Design review of an antibody Fv against MOCS2A

The target was MOCS2A from Neoheterodontei: MGELVKITVLFFAKSRELVGNKSSELEVKSDVRPTDLLQSIISKHNSLQILSGSLLLSINEDYVDINSEEIVSLKSGDTVAVIPPISGG

The starting Fv, with heavy (HC) and light (LC) chains each numbered sequentially, was: VH: QVQLVQSGSEVKKPGASVKVSCKASGYKFSGRIVSWVRQAPGQGLEWMGWILPIVGSTKYGNNLQGRVTVTTDTSTATAYMEVRSLTSDDTAVYYCARDNFPLSPTGPDVWGQGTLVTVSS VL: DVVMTQSPLSLPVTLGQPASISCRSSQSLLDDDGDDLLNWFQQRPGQSPRRLIYKLSNRDSGVPDRFSGSGSGTTFTLKISRVEAEDVGIYYCMQAHDYRLTFGQGTKVEIK

Predicted starting complex, target first:
Amino acid sequence: MGELVKITVLFFAKSRELVGNKSSELEVKSDVRPTDLLQSIISKHNSLQILSGSLLLSINEDYVDINSEEIVSLKSGDTVAVIPPISGG
Amino acid sequence: QVQLVQSGSEVKKPGASVKVSCKASGYKFSGRIVSWVRQAPGQGLEWMGWILPIVGSTKYGNNLQGRVTVTTDTSTATAYMEVRSLTSDDTAVYYCARDNFPLSPTGPDVWGQGTLVTVSS
Amino acid sequence: DVVMTQSPLSLPVTLGQPASISCRSSQSLLDDDGDDLLNWFQQRPGQSPRRLIYKLSNRDSGVPDRFSGSGSGTTFTLKISRVEAEDVGIYYCMQAHDYRLTFGQGTKVEIK
């Protein structure tokens, strides 16, 4: 279904610094590609554009592949996290 | 039920390498970090590194001097940890454990049974 | 590097009596949400570690309520209100908020 649901978006590290808040609420379609979900978040929080292409998403604590064509199903109350790259050595 | 099952014990000579496997079941393997922790006999826990399988990102402990490589095979839901150039100081039980930095900074919640690696001349 | 220091390293206890384990961090473990990111693990003899307490005071699933965690600043405490025979083992504090896991040295609890 393509109905709208209300999600909580969490920001971490550099993404929290750029947005200026630890969280935000967003209405999105319940069935969405990960890349479209990220774009909706960036559209609301334009300061994140500087990190575009390097951000990770998680949905309810599970990381998702931004480039997946697989539709994810969201429901009201779901938590989506926007995470800067966590690579290192 | 969430489970991590590790490969069996190994005996190695100094200078050799060892690769321990960790097969996951009961959760979305690609979406969670796998951490590796070792414990020398009679000693405490030492974190070795982690991998996030979905993107292949890794981080390693400072004391391992580039000798450790962690990898995954998402098609078999298996994580691997390799230690090269073994010495007797690498004798330990090696654990894999499920983790989820930075989203859940609560540490590993599910642990494998451990794999004893003995390095002796 | 964050250093985690436990005391005592060996804790002989009497069944039915309380026990207390201390952990000190070399720096604050508060995250941006005000949570202390201090966790406790139990390792029974011959077994893998098990998470007991996360974020200072939250008991993990299946952990008896005789276990409690507390602390402030850089000093943290794990308490067992009434020690049982199954509580024998090694207890570790651990921090994880900086993408690196750091464990204390462990405290061996045994029945005297």

All structures and binding effects described here were predicted by computation, and none was measured in a laboratory.

Step 1 combined HC Arg32Lys in CDR-H1, Ile54Val and Val55Ser in CDR-H2, and Phe101Gly in CDR-H3. Predicted affinity increased, and the variant became the current lead. HC Lys32 kept the arginine's salt bridge to target Asp62 and added a hydrogen bond to the backbone of Glu61. The smaller HC Val54 still covered target Tyr63, Val64 and Asp65, while HC position 55 stayed at the edge of target Leu56. A backbone hydrogen bond to target Tyr63 passed from HC position 101 to HC Asn100. The lysine's extra bond may have helped, but no mutation was tested alone.

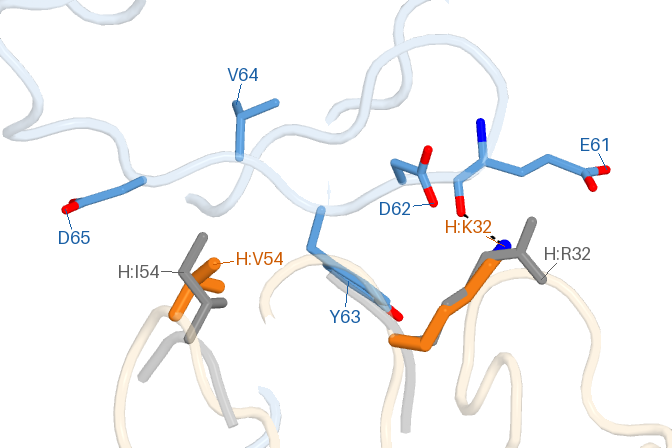
HC Ile54Val and Arg32Lys are shown with old side chains in gray, new ones in orange and target Glu61 through Asp65 in blue. In every panel, a dashed line is a polar contact in that particular model; the description keeps to bonds found in a majority of the models.

Step 2 made HC Lys28Asn in CDR-H1. Predicted affinity was essentially unchanged, so the current lead stood. The lysine had only grazed target Asp62, Tyr63 and Val64, and the asparagine grazed Asp62 alone. HC Pro102 also lost its packing against target Tyr63. The charge at this peripheral position appeared to contribute little.

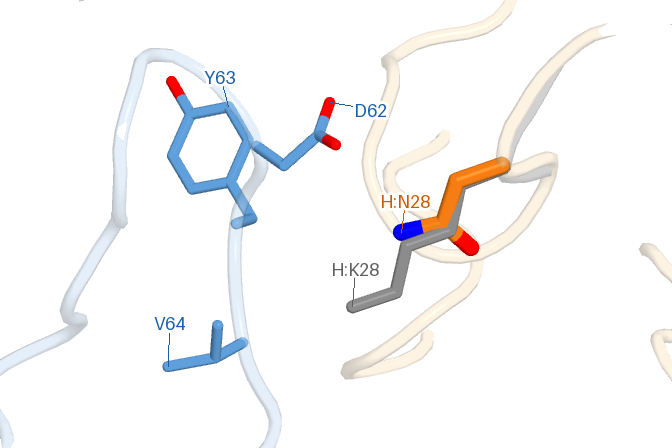
HC Lys28Asn is shown beside target Asp62, Tyr63 and Val64.

Step 3 introduced HC Gly31Ile and Lys32Asn in CDR-H1 with Trp50Tyr in CDR-H2. The calculation strongly disfavored the set. In the current lead, HC Gly31 bonded backbone to backbone with target Tyr63, HC Lys32 engaged target Glu61 and Asp62, and HC Trp50 lay against target Ile86. The variant could not be placed reliably, leaving its contacts unknown. Crowding at the glycine site and loss of the lysine's charge were plausible causes.

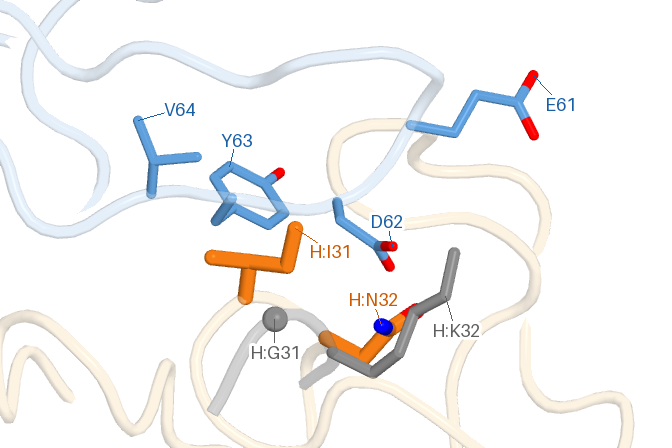
HC Gly31Ile and Lys32Asn are overlaid on the earlier design's pose near target Glu61 through Val64.

Step 4, HC Lys59Arg in CDR-H2, left predicted affinity about where it was and was not kept. Faint contacts with target Ser87 and Gly88 gave way to equally faint ones with Ile86 and Gly89. Neither basic side chain formed a salt bridge there, which may explain why they were interchangeable.

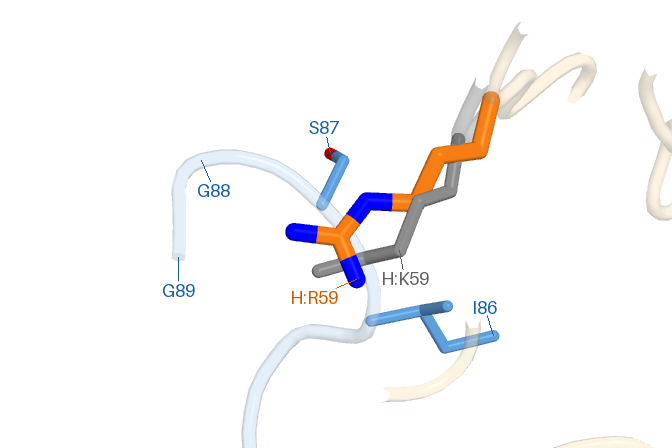
HC Lys59Arg appears alongside target Ile86 through Gly89.

Step 5 changed all three heavy-chain loops through HC Ile33Leu, Val54Leu, Thr58Trp and Asn100Lys. Predicted affinity decreased sharply. HC Leu33 lost a light contact with target Ile86, whereas HC Leu54 kept the valine's partners. HC Trp58 rested on target Gly88 and Gly89 but lacked the threonine's backbone bond to Gly88. HC Lys100 traded a backbone bond to target Tyr63 for a salt bridge with Glu61. The new contacts apparently did not repay what was disturbed, although the cost could not be assigned to one mutation.

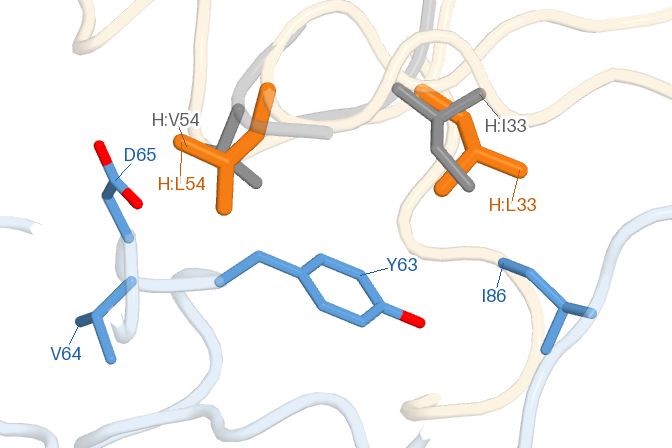
HC Val54Leu and Ile33Leu are drawn with target Tyr63, Val64, Asp65 and Ile86.

Step 6 brought together HC Gly31Ala, Thr58Gln, Gly101Met and Leu103Arg, and was disfavored by the calculation. In CDR-H3, HC Leu103 had nestled among target Phe12, Ser58, Glu61, Tyr63 and Ile83, of which arginine retained only Phe12. HC Gln58 lost the bond to target Gly88, and HC Asn100 lost its bond to target Tyr63. HC Ala31 preserved the glycine's backbone pairing and added contact with target Asp62, while HC Met101 merely brushed target Glu61. Placing a charge in the leucine's partly hydrophobic site was a likely liability, though it was not isolated.

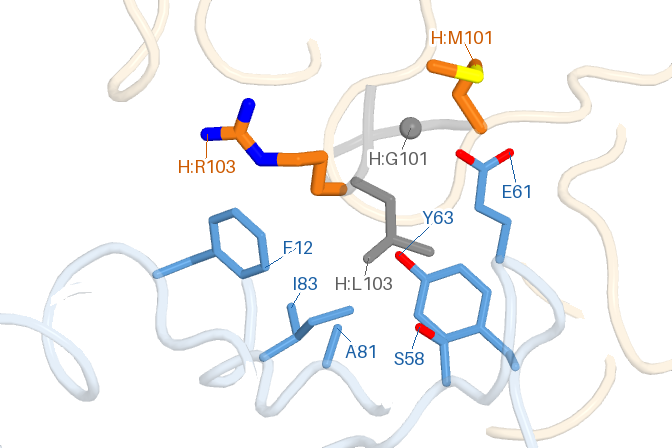
HC Leu103Arg and Gly101Met are shown with target Phe12, Ser58, Glu61, Tyr63, Ala81 and Ile83.

Step 7 made HC Pro108Leu in CDR-H3. The calculation favored it, and it entered the current lead. Neither residue held a steady contact with the target, so the effect was presumably indirect, perhaps through release of proline's constraint on the loop. Hydrogen bonds appeared from the HC Leu103 backbone to target Glu61 and from LC Asp32 to the backbone of target Ala13. HC Pro102 left target Ile86 and replaced HC Leu103 against target Ser58, while HC Asn100 lost its bond to target Tyr63.

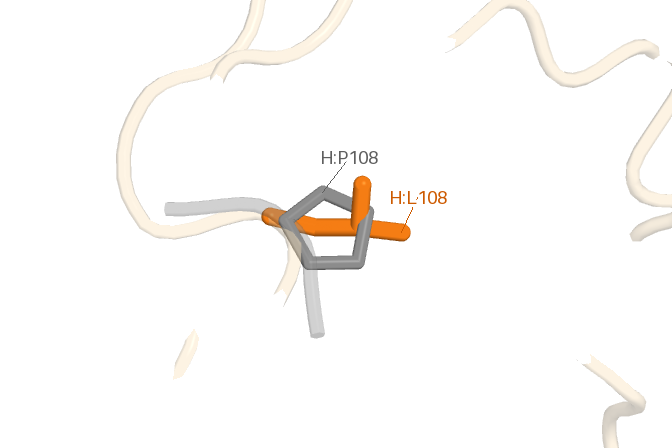
HC Pro108Leu is shown with no target residue close enough to draw.

Step 8 was LC Asp32Glu in CDR-L1. Predicted affinity increased, and the mutation was carried forward. The aspartate had hydrogen-bonded to the backbone of target Ala13 and, through its own backbone, to Arg16. Glutamate kept both bonds, added a salt bridge with target Arg16, and packed against Phe12 and Arg16. One extra methylene probably gave the same negative charge the reach to meet the arginine, along with more surface for packing.

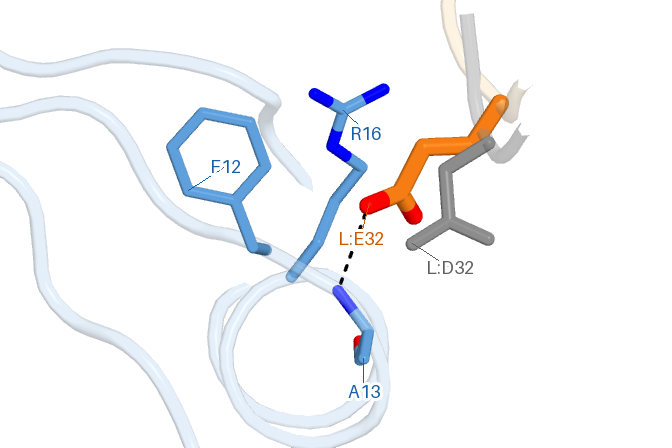
LC Asp32Glu is drawn next to target Phe12, Ala13 and Arg16.

Step 9, HC Ile33Phe in CDR-H1, decreased predicted affinity and was dropped. The ring pressed against target Tyr63 and Ile86, which the isoleucine had only skimmed. However, HC Lys59 lost contact with target Ser87 and Gly88, as did HC Pro102 with target Ser58. The larger side chain may have gained its contacts by unseating its neighbors.

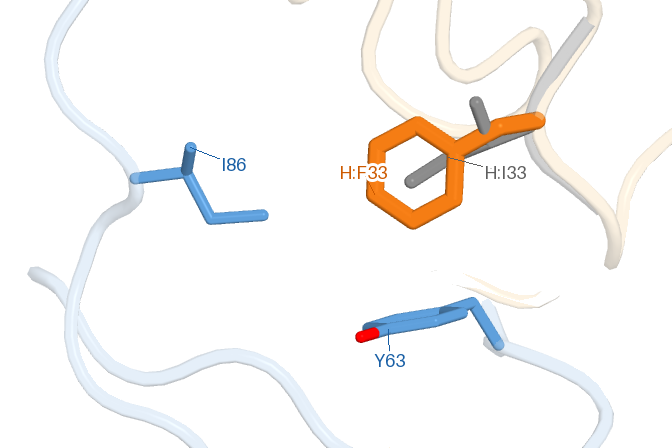
HC Ile33Phe is shown with target Tyr63 and Ile86.

Step 10 introduced HC Ser57Thr in CDR-H2, which the calculation disfavored. A marginal contact moved from target Ser87 to Ile86, and HC Lys59 no longer lay against target Ser87. A branched side chain may have suited the loop less well, but these small contact changes did not clearly explain the result.

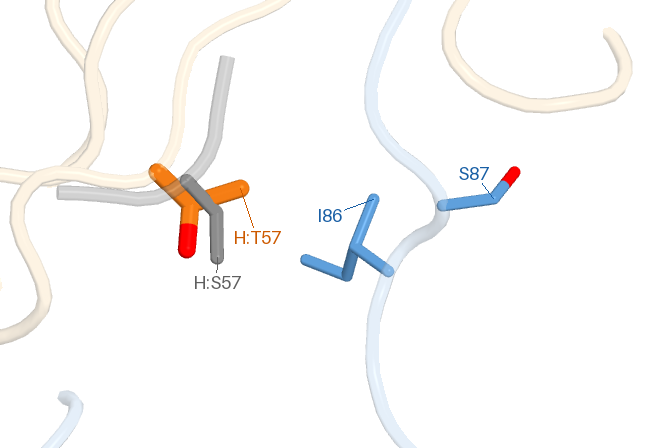
HC Ser57Thr appears near target Ile86 and Ser87.

Step 11 made LC Asp33Met in CDR-L1, and the decrease in predicted affinity was large. The aspartate had formed a salt bridge with target Arg16, whereas methionine made only glancing contact with Leu10, Phe12 and Arg16. With no other mutation involved, this was good evidence that the charge pair mattered in the model and that a loosely placed hydrophobic side chain could not replace it.

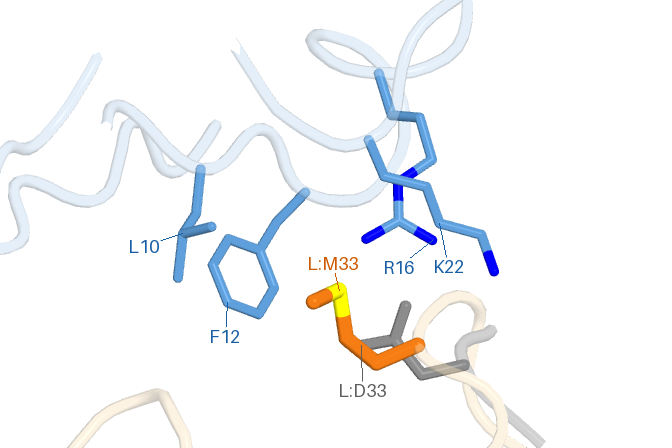
LC Asp33Met is drawn with target Leu10, Phe12, Arg16 and Lys22.

Step 12 tested HC Leu103Phe in CDR-H3. It was disfavored by the calculation, leaving the current lead in place. At this stage the leucine lay against target Leu10 and Glu61, with a backbone hydrogen bond to Glu61. Phenylalanine extended the packing to target Phe12 and Ala81 but lost that bond. The rigid ring may have fitted only by displacing the loop's backbone.

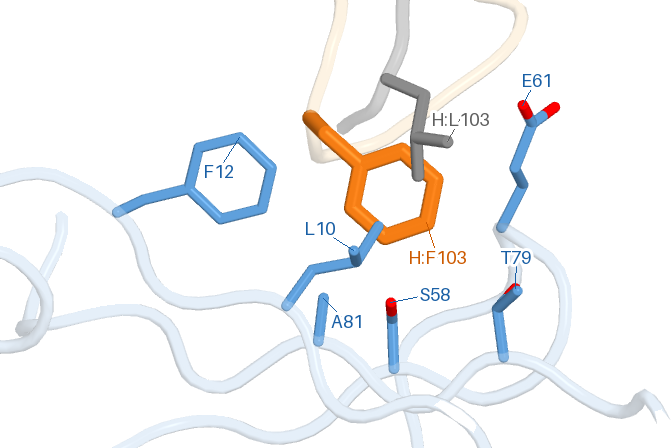
HC Leu103Phe is shown among target Leu10, Phe12, Ser58, Glu61, Thr79 and Ala81.

Step 13 combined HC Ser30Ile in CDR-H1, HC Gly101Phe in CDR-H3 and LC Leu30Val in CDR-L1. Predicted affinity increased, making this the current lead. HC Phe101, a return to the starting residue, exchanged glycine's faint contact with target Glu61 for a backbone bond to Tyr63. HC Ile30 just reached target Tyr63, and LC position 30 still had no steady contact. Elsewhere, HC Leu52 gained packing on target Leu56 and HC Asn100 bonded to the backbone of target Glu61. HC Pro102 shifted onto target Phe12 and away from Ser58, Glu61 and Tyr63. A better-seated CDR-H3 was a reasonable explanation, but the gain belonged to the set as a whole.

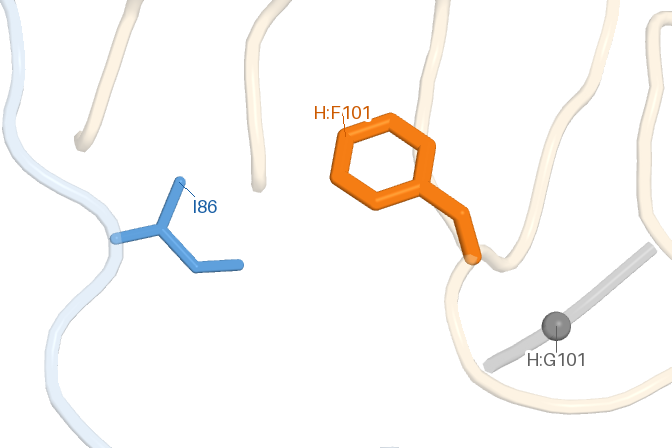
HC Gly101Phe is shown near target Ile86, with the old binder overlaid on the new pose.

Step 14 applied HC Ile30Phe, Leu52Asn and Phe101Leu, one in each heavy-chain loop. The combination was heavily disfavored by the calculation. HC Leu52 had sat against target Leu56 and Tyr63, and asparagine scarcely reached either. HC Leu101 kept the backbone bond to target Tyr63, and HC Phe30 remained marginal, near target Tyr63 and Asp65. HC Ser55 picked up target Leu56, while LC Glu32 lost target Phe12. Making a hydrophobic contact polar at HC position 52 seemed the likeliest cause, though it was never tested separately.

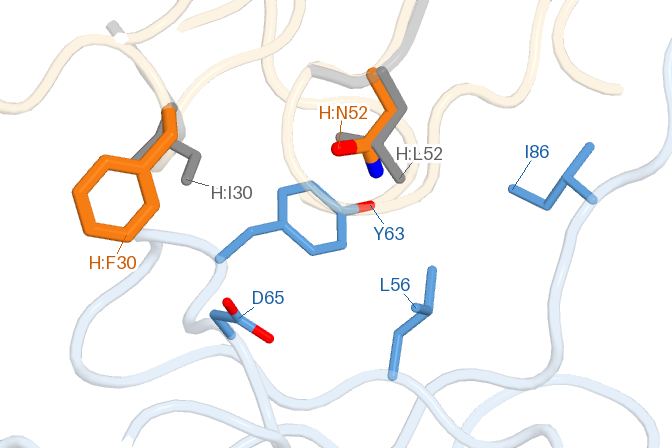
HC Leu52Asn and Ile30Phe appear with target Leu56, Tyr63, Asp65 and Ile86.

Step 15 joined HC Gly31Tyr, Ser57Tyr and Asn100Arg with LC Tyr99Met in CDR-L3. Predicted affinity decreased steeply. Beforehand, HC Gly31 and Asn100 had bonded to the target backbone at Tyr63 and Glu61 respectively, LC Tyr99 had covered target Ile86, and HC Ser57 had lacked a steady partner. No dependable binding arrangement emerged for the variant. Three much larger heavy-chain side chains could have obstructed the fit, but that remained conjecture.

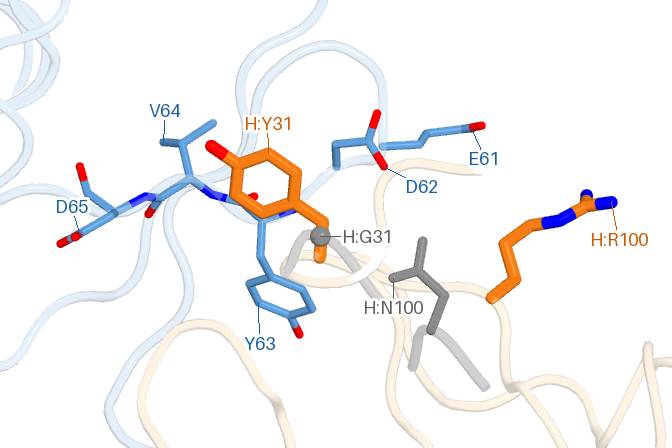
HC Gly31Tyr and Asn100Arg are superimposed on the earlier design's pose beside target Glu61 through Asp65.

Step 16, HC Pro102Phe in CDR-H3, was disfavored by the calculation. Proline had rested on target Phe12 and Ile83, whereas phenylalanine lay on Tyr63 and Ile86. The adjacent HC Phe101 also lost its backbone bond to target Tyr63. Proline's compact ring probably served both to fill its site and to hold the neighboring backbone in position.

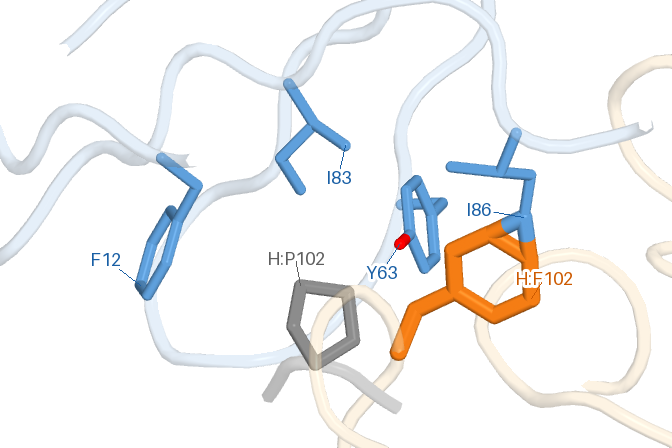
HC Pro102Phe is drawn with target Phe12, Tyr63, Ile83 and Ile86.

Step 17 made HC Gly31His in CDR-H1, and predicted affinity decreased greatly. Histidine kept glycine's backbone pairing with target Tyr63, added a side-chain bond to that backbone, and packed on Asp62 and Tyr63. Yet HC Leu52 came away from target Leu56, and HC Val54 from target Tyr63 and Val64. Bulk at this close approach appeared to lever CDR-H2 off the surface, outweighing the local gains.

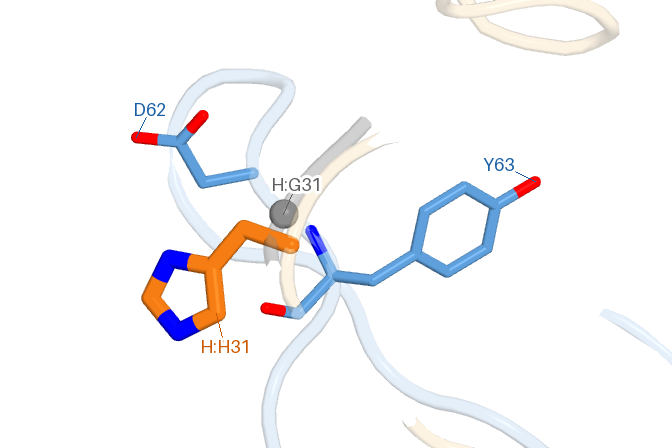
HC Gly31His is shown beside target Asp62 and Tyr63.

The best design overall came from step 13. It was strongly favored over the start by the calculation, and its interface was predicted with confidence. It carried HC Ser30Ile, Arg32Lys, Ile54Val, Val55Ser and Pro108Leu, plus LC Leu30Val and Asp32Glu, with HC Phe101 restored.

Its sequence was: VH: QVQLVQSGSEVKKPGASVKVSCKASGYKFIGKIVSWVRQAPGQGLEWMGWILPVSGSTKYGNNLQGRVTVTTDTSTATAYMEVRSLTSDDTAVYYCARDNFPLSPTGLDVWGQGTLVTVSS VL: DVVMTQSPLSLPVTLGQPASISCRSSQSLVDEDGDDLLNWFQQRPGQSPRRLIYKLSNRDSGVPDRFSGSGSGTTFTLKISRVEAEDVGIYYCMQAHDYRLTFGQGTKVEIK

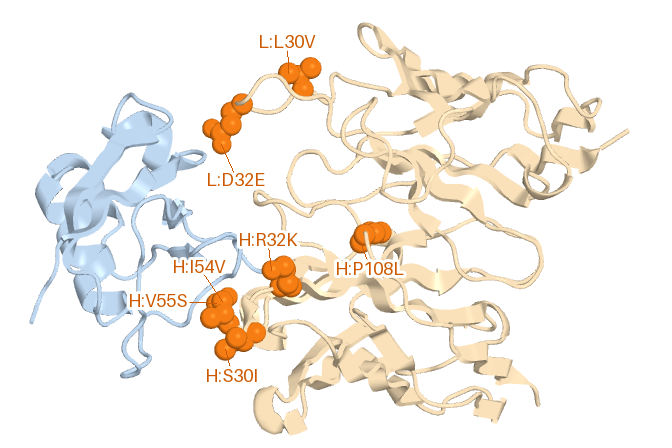
The whole final complex shows the target in pale blue, the binder in pale orange and side chains that differ from the start as orange spheres.

The predictions favored a binder that closely followed the target loop from Glu61 to Asp65. That meant glycine at HC 31 for backbone pairing with target Tyr63, a positive side chain at HC 32 for target Asp62, and hydrogen bonds from HC Asn100 and the HC Phe101 backbone. Target Arg16 was best met by acidic residues at LC 32 and 33, with the longer glutamate at 32. Modest hydrophobic side chains supplied much of the packing: HC Ile33, Leu52 and Val54 around target Tyr63, and HC Pro102 and Leu103 on target Phe12 and Ile83. The aromatic HC Trp50 and LC Tyr99 covered target Ile86, although neither was varied alone. Away from the contacts, leucine was preferred to proline at HC 108.

The predictions argued most clearly against bulk at HC 31, loss of the acid at LC 33, phenylalanine at HC 33, 102 or 103, and threonine at HC 57. Polar or charged replacements for HC Leu52 and Leu103 were also suspect, on evidence from combined mutations only. Larger side chains that added contacts of their own were repeatedly disfavored when existing backbone bonds or nearby packing gave way.